The target is a transcriptional regulatory protein, or possibly one domain of it, with the sequence: MQPKSPSILECPVGRAVETVGEWWSILILRDAFQGATKFDEFSQNLGIAPNILSRRLAHLTASGMFVRRRYSERPPRYEYVLTDKARDFFPVVAALLAWGNRHLAPKGESILLASRADRRPFDPVVVDAADMQPITLDNAVIIAGPRASRGMRKRLASLKAMNPAIAPAGD

The starting design is a 64-residue minibinder: EDLFDELADYFKALFGDDEAIFEAFKARIKEYYEENGGTISDEELDQMAHDFYDYFYNKYEENQ

The binder meets the site mainly through its third helix. This lies across a helical surface of the target that includes Phe39, Pro50, Asn51, Ser54 and Ala58, and reaches the target's strand residues Arg68, Arg77, Tyr78 and Tyr80. The binder's first helix touches target Pro50, and its second touches a target loop at Pro75. Every structure and binding outcome here is computed, and none has been measured. All replacements are in the binder.

The Asp51Glu variant is predicted to leave the binder far less able to bind the target. In the starting design, binder Asp51 sits on helix 3 against target Phe39, Ser54 and Tyr80, hydrogen bonding to the last two. With glutamate, the binder has no reliable placement. Since the charge is unchanged, the extra methylene probably makes the side chain too long for this spot. The starting design stays.

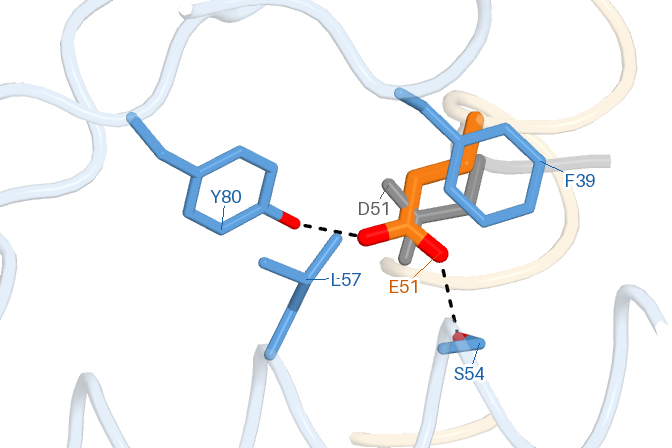
Asp51Glu beside target Phe39, Ser54 and Tyr80, with the old side chain gray, the new one orange and target residues blue. Throughout, dashed lines are the polar contacts of just the one model drawn; only those that persist from model to model count as bonds in the text.

The Phe52Leu variant's predicted affinity is higher than that of the starting design. On helix 3, phenylalanine rests against target Asn51 and Ser54, whereas leucine meets target Pro50. Elsewhere, binder Phe4 reaches target Asn51, and target Arg55 gains packing from binder Tyr33 and a salt bridge from binder Glu44. A smaller hydrophobic side chain may let the surrounding helices settle closer. Phe52Leu is carried forward.

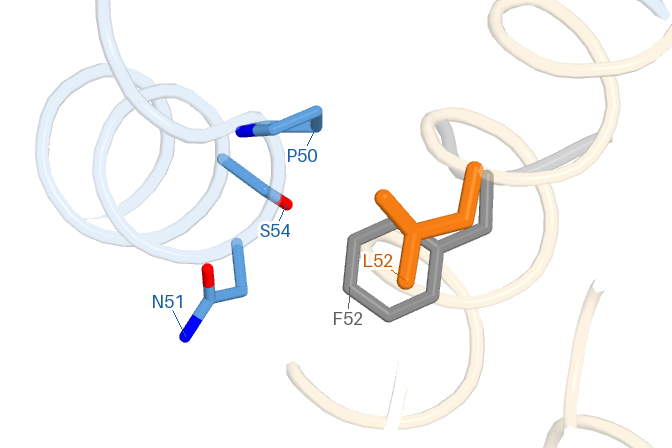
Phe52Leu with target Pro50, Asn51 and Ser54.

Next comes Gln47Asp, and modelled binding holds about steady. Binder Gln47, on helix 3, touches target Ala58 and Arg68 and hydrogen bonds to target Tyr80 and the Ser54 backbone. Aspartate keeps only the contact with Arg68, now also a salt bridge. Hydrogen bonds appear between binder Tyr33 and target Asn51, and between the binder's Thr39 backbone and target Arg55. Gains and losses seem to cancel, and the replacement is not kept.

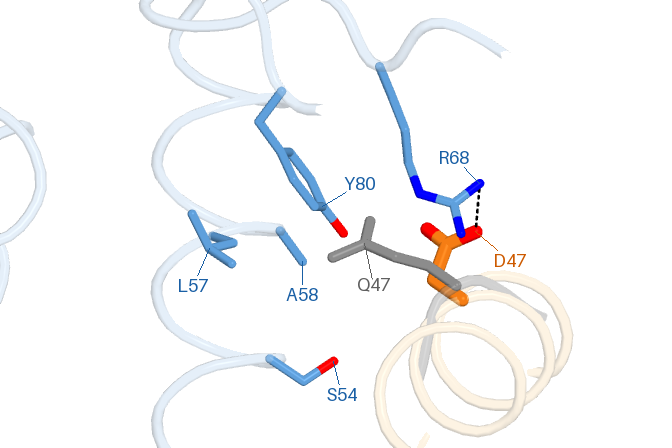
Gln47Asp with target Ser54, Ala58, Arg68 and Tyr80.

Upon Asp51Glu/Asp54Asn/Asn58Glu, the complex is predicted to form far less readily, and no dependable structure emerges. Besides lengthening binder residue 51 again, this helix 3 variant removes the charge that pairs binder Asp54 with target Arg77 and puts an acid where binder Asn58 touches target Asp40. Each could hurt, although Asp51Glu alone already causes a similar loss.

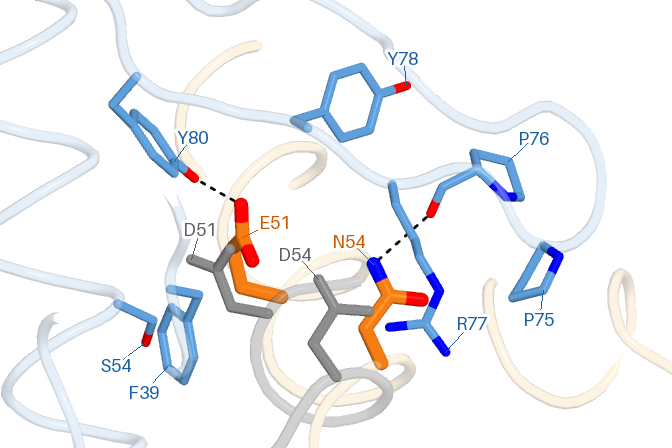
Asp51Glu and Asp54Asn with target Phe39, Ser54, Arg77 and Tyr80.

The Tyr33Trp variant is expected to bind less well than the best design so far. Either ring, projecting from helix 2, lies against target Arg55, but with tryptophan the salt bridge from binder Glu44 to that arginine disappears. The bulkier ring may disturb the arginine's position. Tyrosine stays.

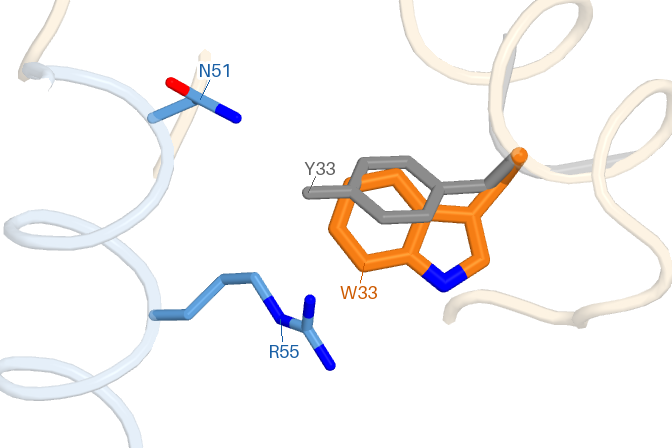
Tyr33Trp with target Asn51 and Arg55.

For Met48Ile, computed affinity is far lower than that of the best design so far. Binder Met48 extends from helix 3 across target Asn51, Ser54 and Arg55, while isoleucine only grazes Ser54. Binder Gln47 also loses its hydrogen bond to the target backbone, though binder Asn58 gains one to target Arg77. Isoleucine branches near the backbone and probably lacks the reach of the flexible methionine, which is retained.

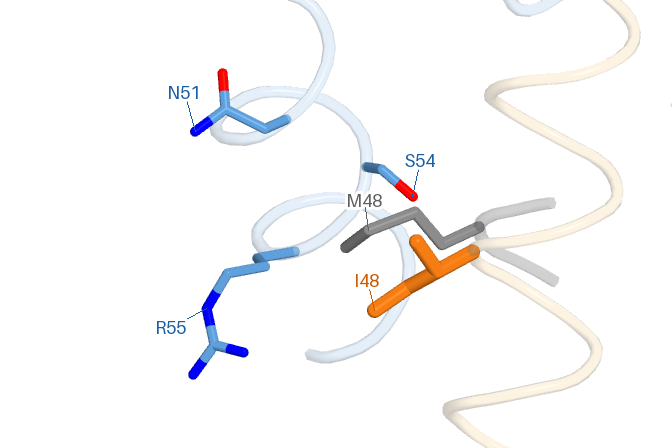
Met48Ile with target Asn51, Ser54 and Arg55.

With Asp18Phe/Gln47Val/Asn58Asp, modelled binding rises. On helix 2, binder Asp18 touches only target Pro75, whereas phenylalanine covers Pro75 and Pro76; aromatic rings often stack well on proline. Binder Val47 gives up glutamine's hydrogen bonds but stays against target Arg68. Binder Asp58 gains a salt bridge to target Arg77, despite remaining beside the like charge of target Asp40. Binder Tyr33 and the Thr39 backbone also hydrogen bond to target Asn51 and Arg55, respectively. No single replacement can be given the credit, and all three are carried forward.

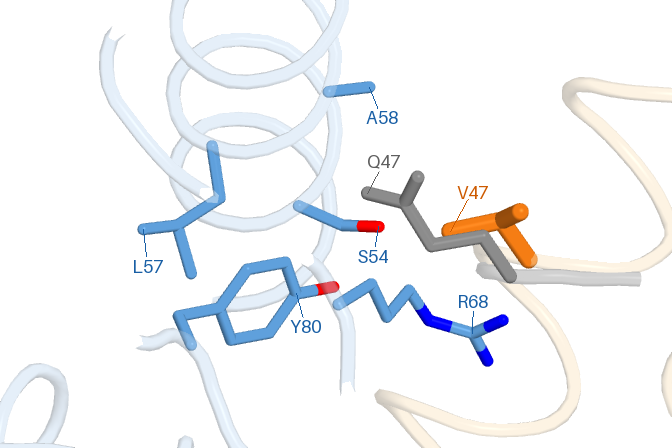
Gln47Val with target Ser54, Ala58, Arg68 and Tyr80.

When Met48Ile is made in this new background, the complex is predicted to form far less readily. Methionine's broad contact again shrinks to a light touch on target Ser54. The newly gained hydrogen bonds vanish, as does the salt bridge between binder Glu44 and target Arg55. Methionine stays, and it seems to support its neighbours' contacts as well as its own.

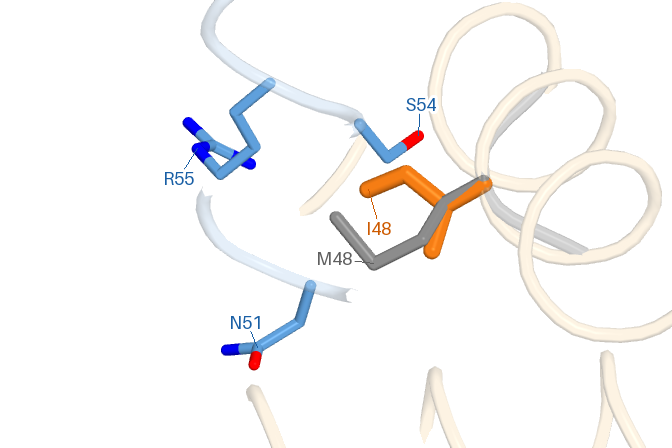
Met48Ile beside target Asn51, Ser54 and Arg55.

The Glu44Tyr/Asp51Gly/Asp54Lys variant is predicted to be far less able to bind, and it has no trustworthy placement. It removes the helix 3 acids that pair with target Arg55 and Arg77, putting a positive charge in place of the second. Glycine also leaves no side chain to meet target Phe39, Ser54 and Tyr80, and it tends to destabilize helices. These possible costs cannot be separated, and the variant is dropped.

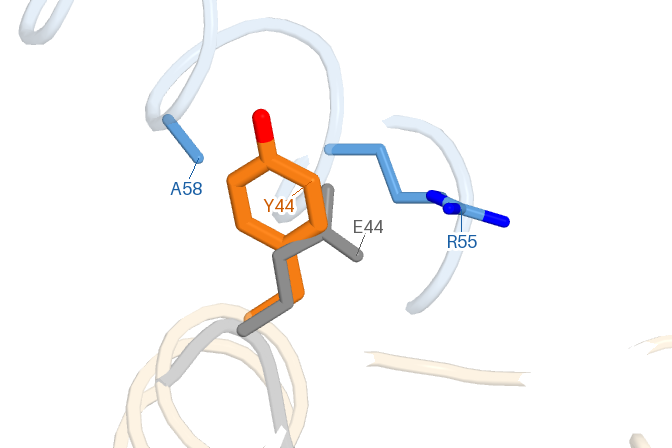
Glu44Tyr, laid onto the earlier design's pose, with target Arg55 and Ala58.

The Asp51Ala variant's predicted affinity is lower than that of the best design so far. Alanine still touches target Phe39 and Ser54 but cannot make aspartate's hydrogen bonds to Ser54 and Tyr80. The binder appears to shift: its Glu43 and Glu44 reach target Ala62, and Glu44 also target Ala58, while its Phe4 and Tyr33 lose their links to target Asn51 and its Thr39 backbone releases target Arg55. A methyl group seems to fit without repaying these losses, so the replacement is set aside.

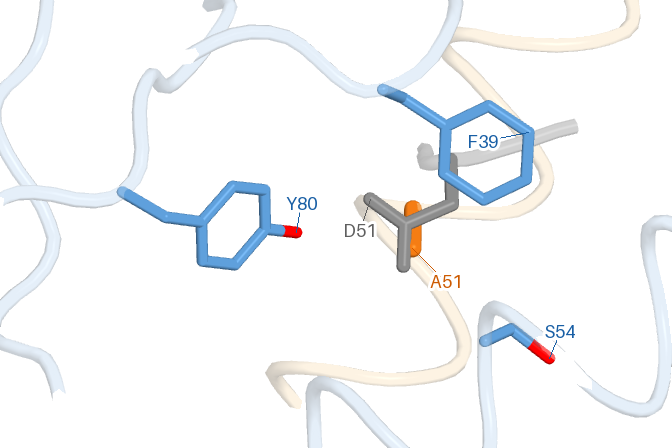
Asp51Ala with target Phe39, Ser54 and Tyr80.

Next is Met48Asn/Tyr57Asp/Asp58Asn; modelled binding drops sharply, leaving the binder's position uncertain. A short polar side chain replaces the methionine that spans target Asn51, Ser54 and Arg55. Further along helix 3, the variant removes both the ring lying against target Arg77 and one of the acids paired with it. Either region could account for the loss, and nothing is kept.

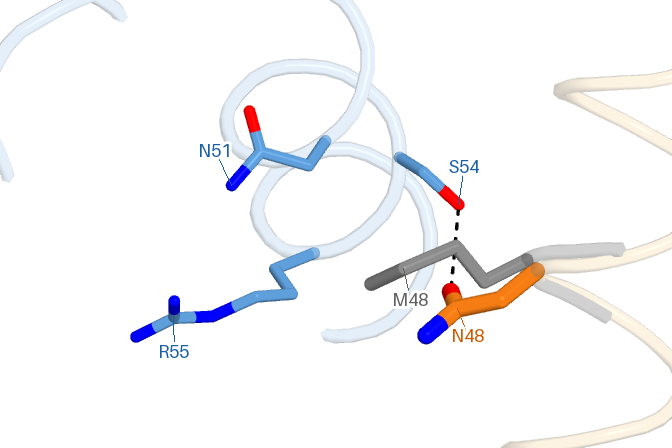
Met48Asn with target Asn51, Ser54 and Arg55.

Upon Asp51Lys/Asp54Glu/Tyr55His, the complex is expected to form far less readily. There is no reliable structure from which to read new contacts. Lysine puts a long, positive side chain where aspartate bonds to target Ser54 and Tyr80. Glutamate lengthens a partner of target Arg77, and histidine shrinks the ring that covers target Phe39, Ser43 and Pro50. Crowding at binder position 51 is plausible but not isolated here. The variant is discarded.

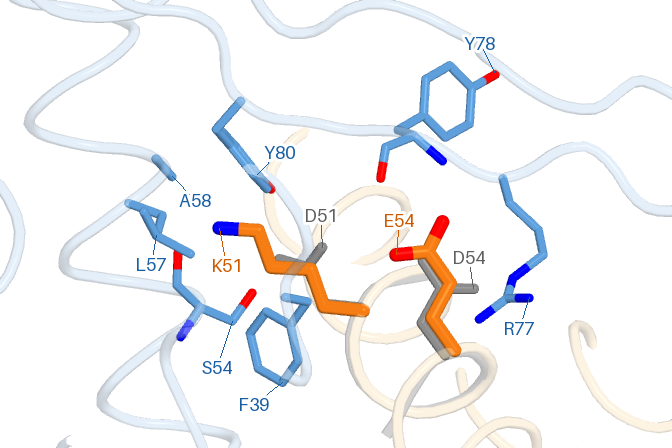
Asp51Lys and Asp54Glu, laid onto the earlier design's pose, with target Phe39, Ser54, Arg77 and Tyr80.

The Glu44Trp/Val47Gln/Asp51His variant is predicted to leave the binder far less able to bind, with no convincing arrangement on the target. Tryptophan cannot keep the salt bridge to target Arg55, glutamine replaces the valine against target Arg68, and histidine brings a ring to the space beside target Phe39 and Tyr80. Excess bulk is again a possible cause, and none of these replacements is kept.

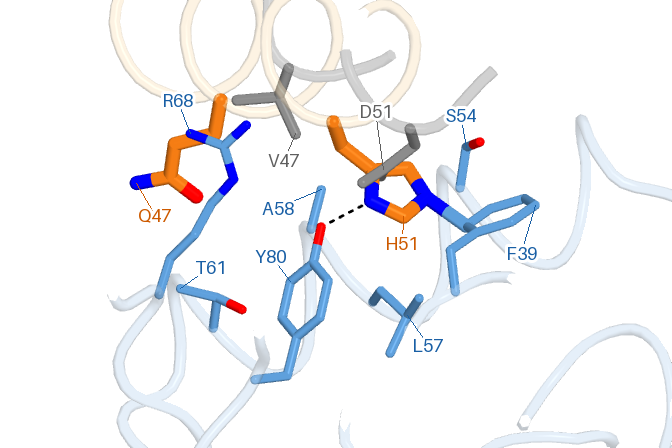
Asp51His and Val47Gln with target Phe39, Ser54, Arg68 and Tyr80.

For Phe18Leu/Met48His/Asp51Tyr, computed affinity is far lower, and the complex cannot be modelled with confidence. Leucine removes the binder's aromatic face from target Pro75 and Pro76, while rigid rings replace both the flexible methionine and the short aspartate around target Ser54. That surface may have no room for them, though the blame cannot be apportioned. The best design so far is unchanged.

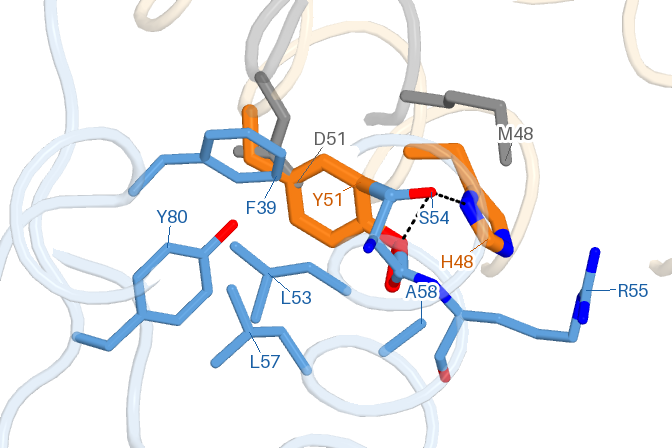
Asp51Tyr and Met48His with target Phe39, Ser54, Arg55 and Tyr80.

With Phe4Met/Gly38Glu/Asp51Ala, modelled binding rises. On helix 1, methionine keeps phenylalanine's contacts with target Pro50 and Asn51. In a binder loop, Gly38 has no steady partner, but glutamate forms a salt bridge with target Arg55. That arginine also gains a hydrogen bond from binder Tyr33, which leaves target Asn51, and loses its bonds to binder Glu44 and the Thr39 backbone. Binder Ala51 again touches target Phe39 and Ser54 without hydrogen bonding, and binder Glu43 and Glu44 meet target Ala62 and Ala58. Because Asp51Ala alone is unfavorable in the same background, the gain presumably depends on one or both of its companions. All three are carried forward.

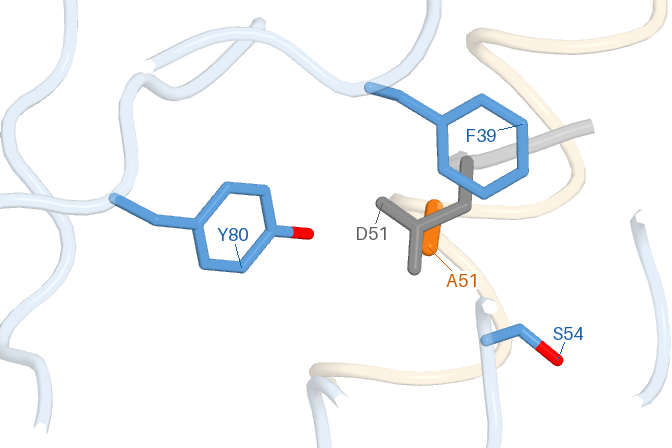
Asp51Ala beside target Phe39, Ser54 and Tyr80.

Upon Phe18Asp/Val47Gln/Asp58Asn, which restores three starting residues, the complex is predicted to form far less readily. Binder Phe18 covers target Arg74, Pro75 and Pro76, whereas aspartate hardly reaches the prolines. Glutamine keeps valine's contacts with target Ala58, Thr61 and Arg68. Asparagine removes the like charge near target Asp40 but reduces the salt bridge with target Arg77 to a hydrogen bond. Binder Tyr57 leaves that arginine and packing at target Ala62 is lost, although binder Glu44 pairs with target Arg55 again. The contacts point toward binder positions 18 and 58 without isolating either, and the variant is dropped.

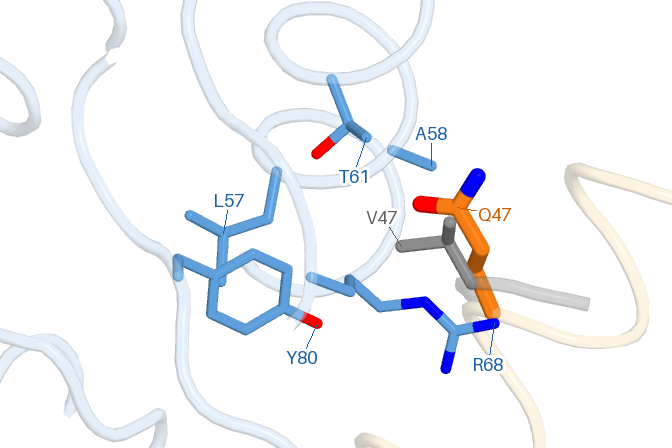
Val47Gln with target Ala58, Thr61 and Arg68.

The best design overall carries Phe4Met/Asp18Phe/Gly38Glu/Gln47Val/Asp51Ala/Phe52Leu/Asn58Asp and is predicted to bind far better than the start, through a confidently modelled interface: EDLMDELADYFKALFGDFEAIFEAFKARIKEYYEENGETISDEELDVMAHALYDYFYDKYEENQ

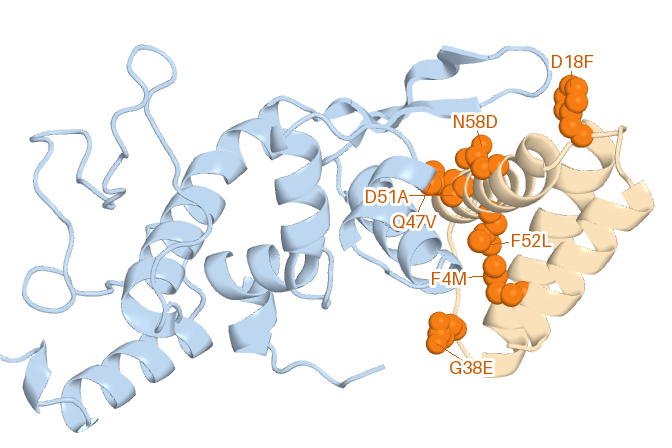
The final complex, with the target pale blue, the binder pale orange and side chains that differ from the start as orange spheres.

Against this target, the predictions favor a binder helix with a compact, nonpolar centre over target Phe39, Pro50 and Ser54. That means a long, flexible methionine at binder position 48, leucine in preference to phenylalanine at 52, and a small side chain at 51. There, aspartate is preferred in a direct comparison, while alanine serves alongside binder Met4 and Glu38.

Around that centre, the predictions favor acids facing the target's arginines: binder Glu38 for target Arg55, binder Asp46 for target Arg68, and binder Asp54 and Asp58 for target Arg77. Binder Tyr33, Val47 and Tyr57 lie against those same arginines, and the rings of binder Phe18, Phe22 and Tyr53 cover the target's Pro75 and Pro76, though most of these contacts are not tested singly. The predictions argue against isoleucine at binder position 48, tryptophan at 33, side chains larger than aspartate at 51, and combinations that strip away the arginines' acidic partners or the aromatic cover on the prolines.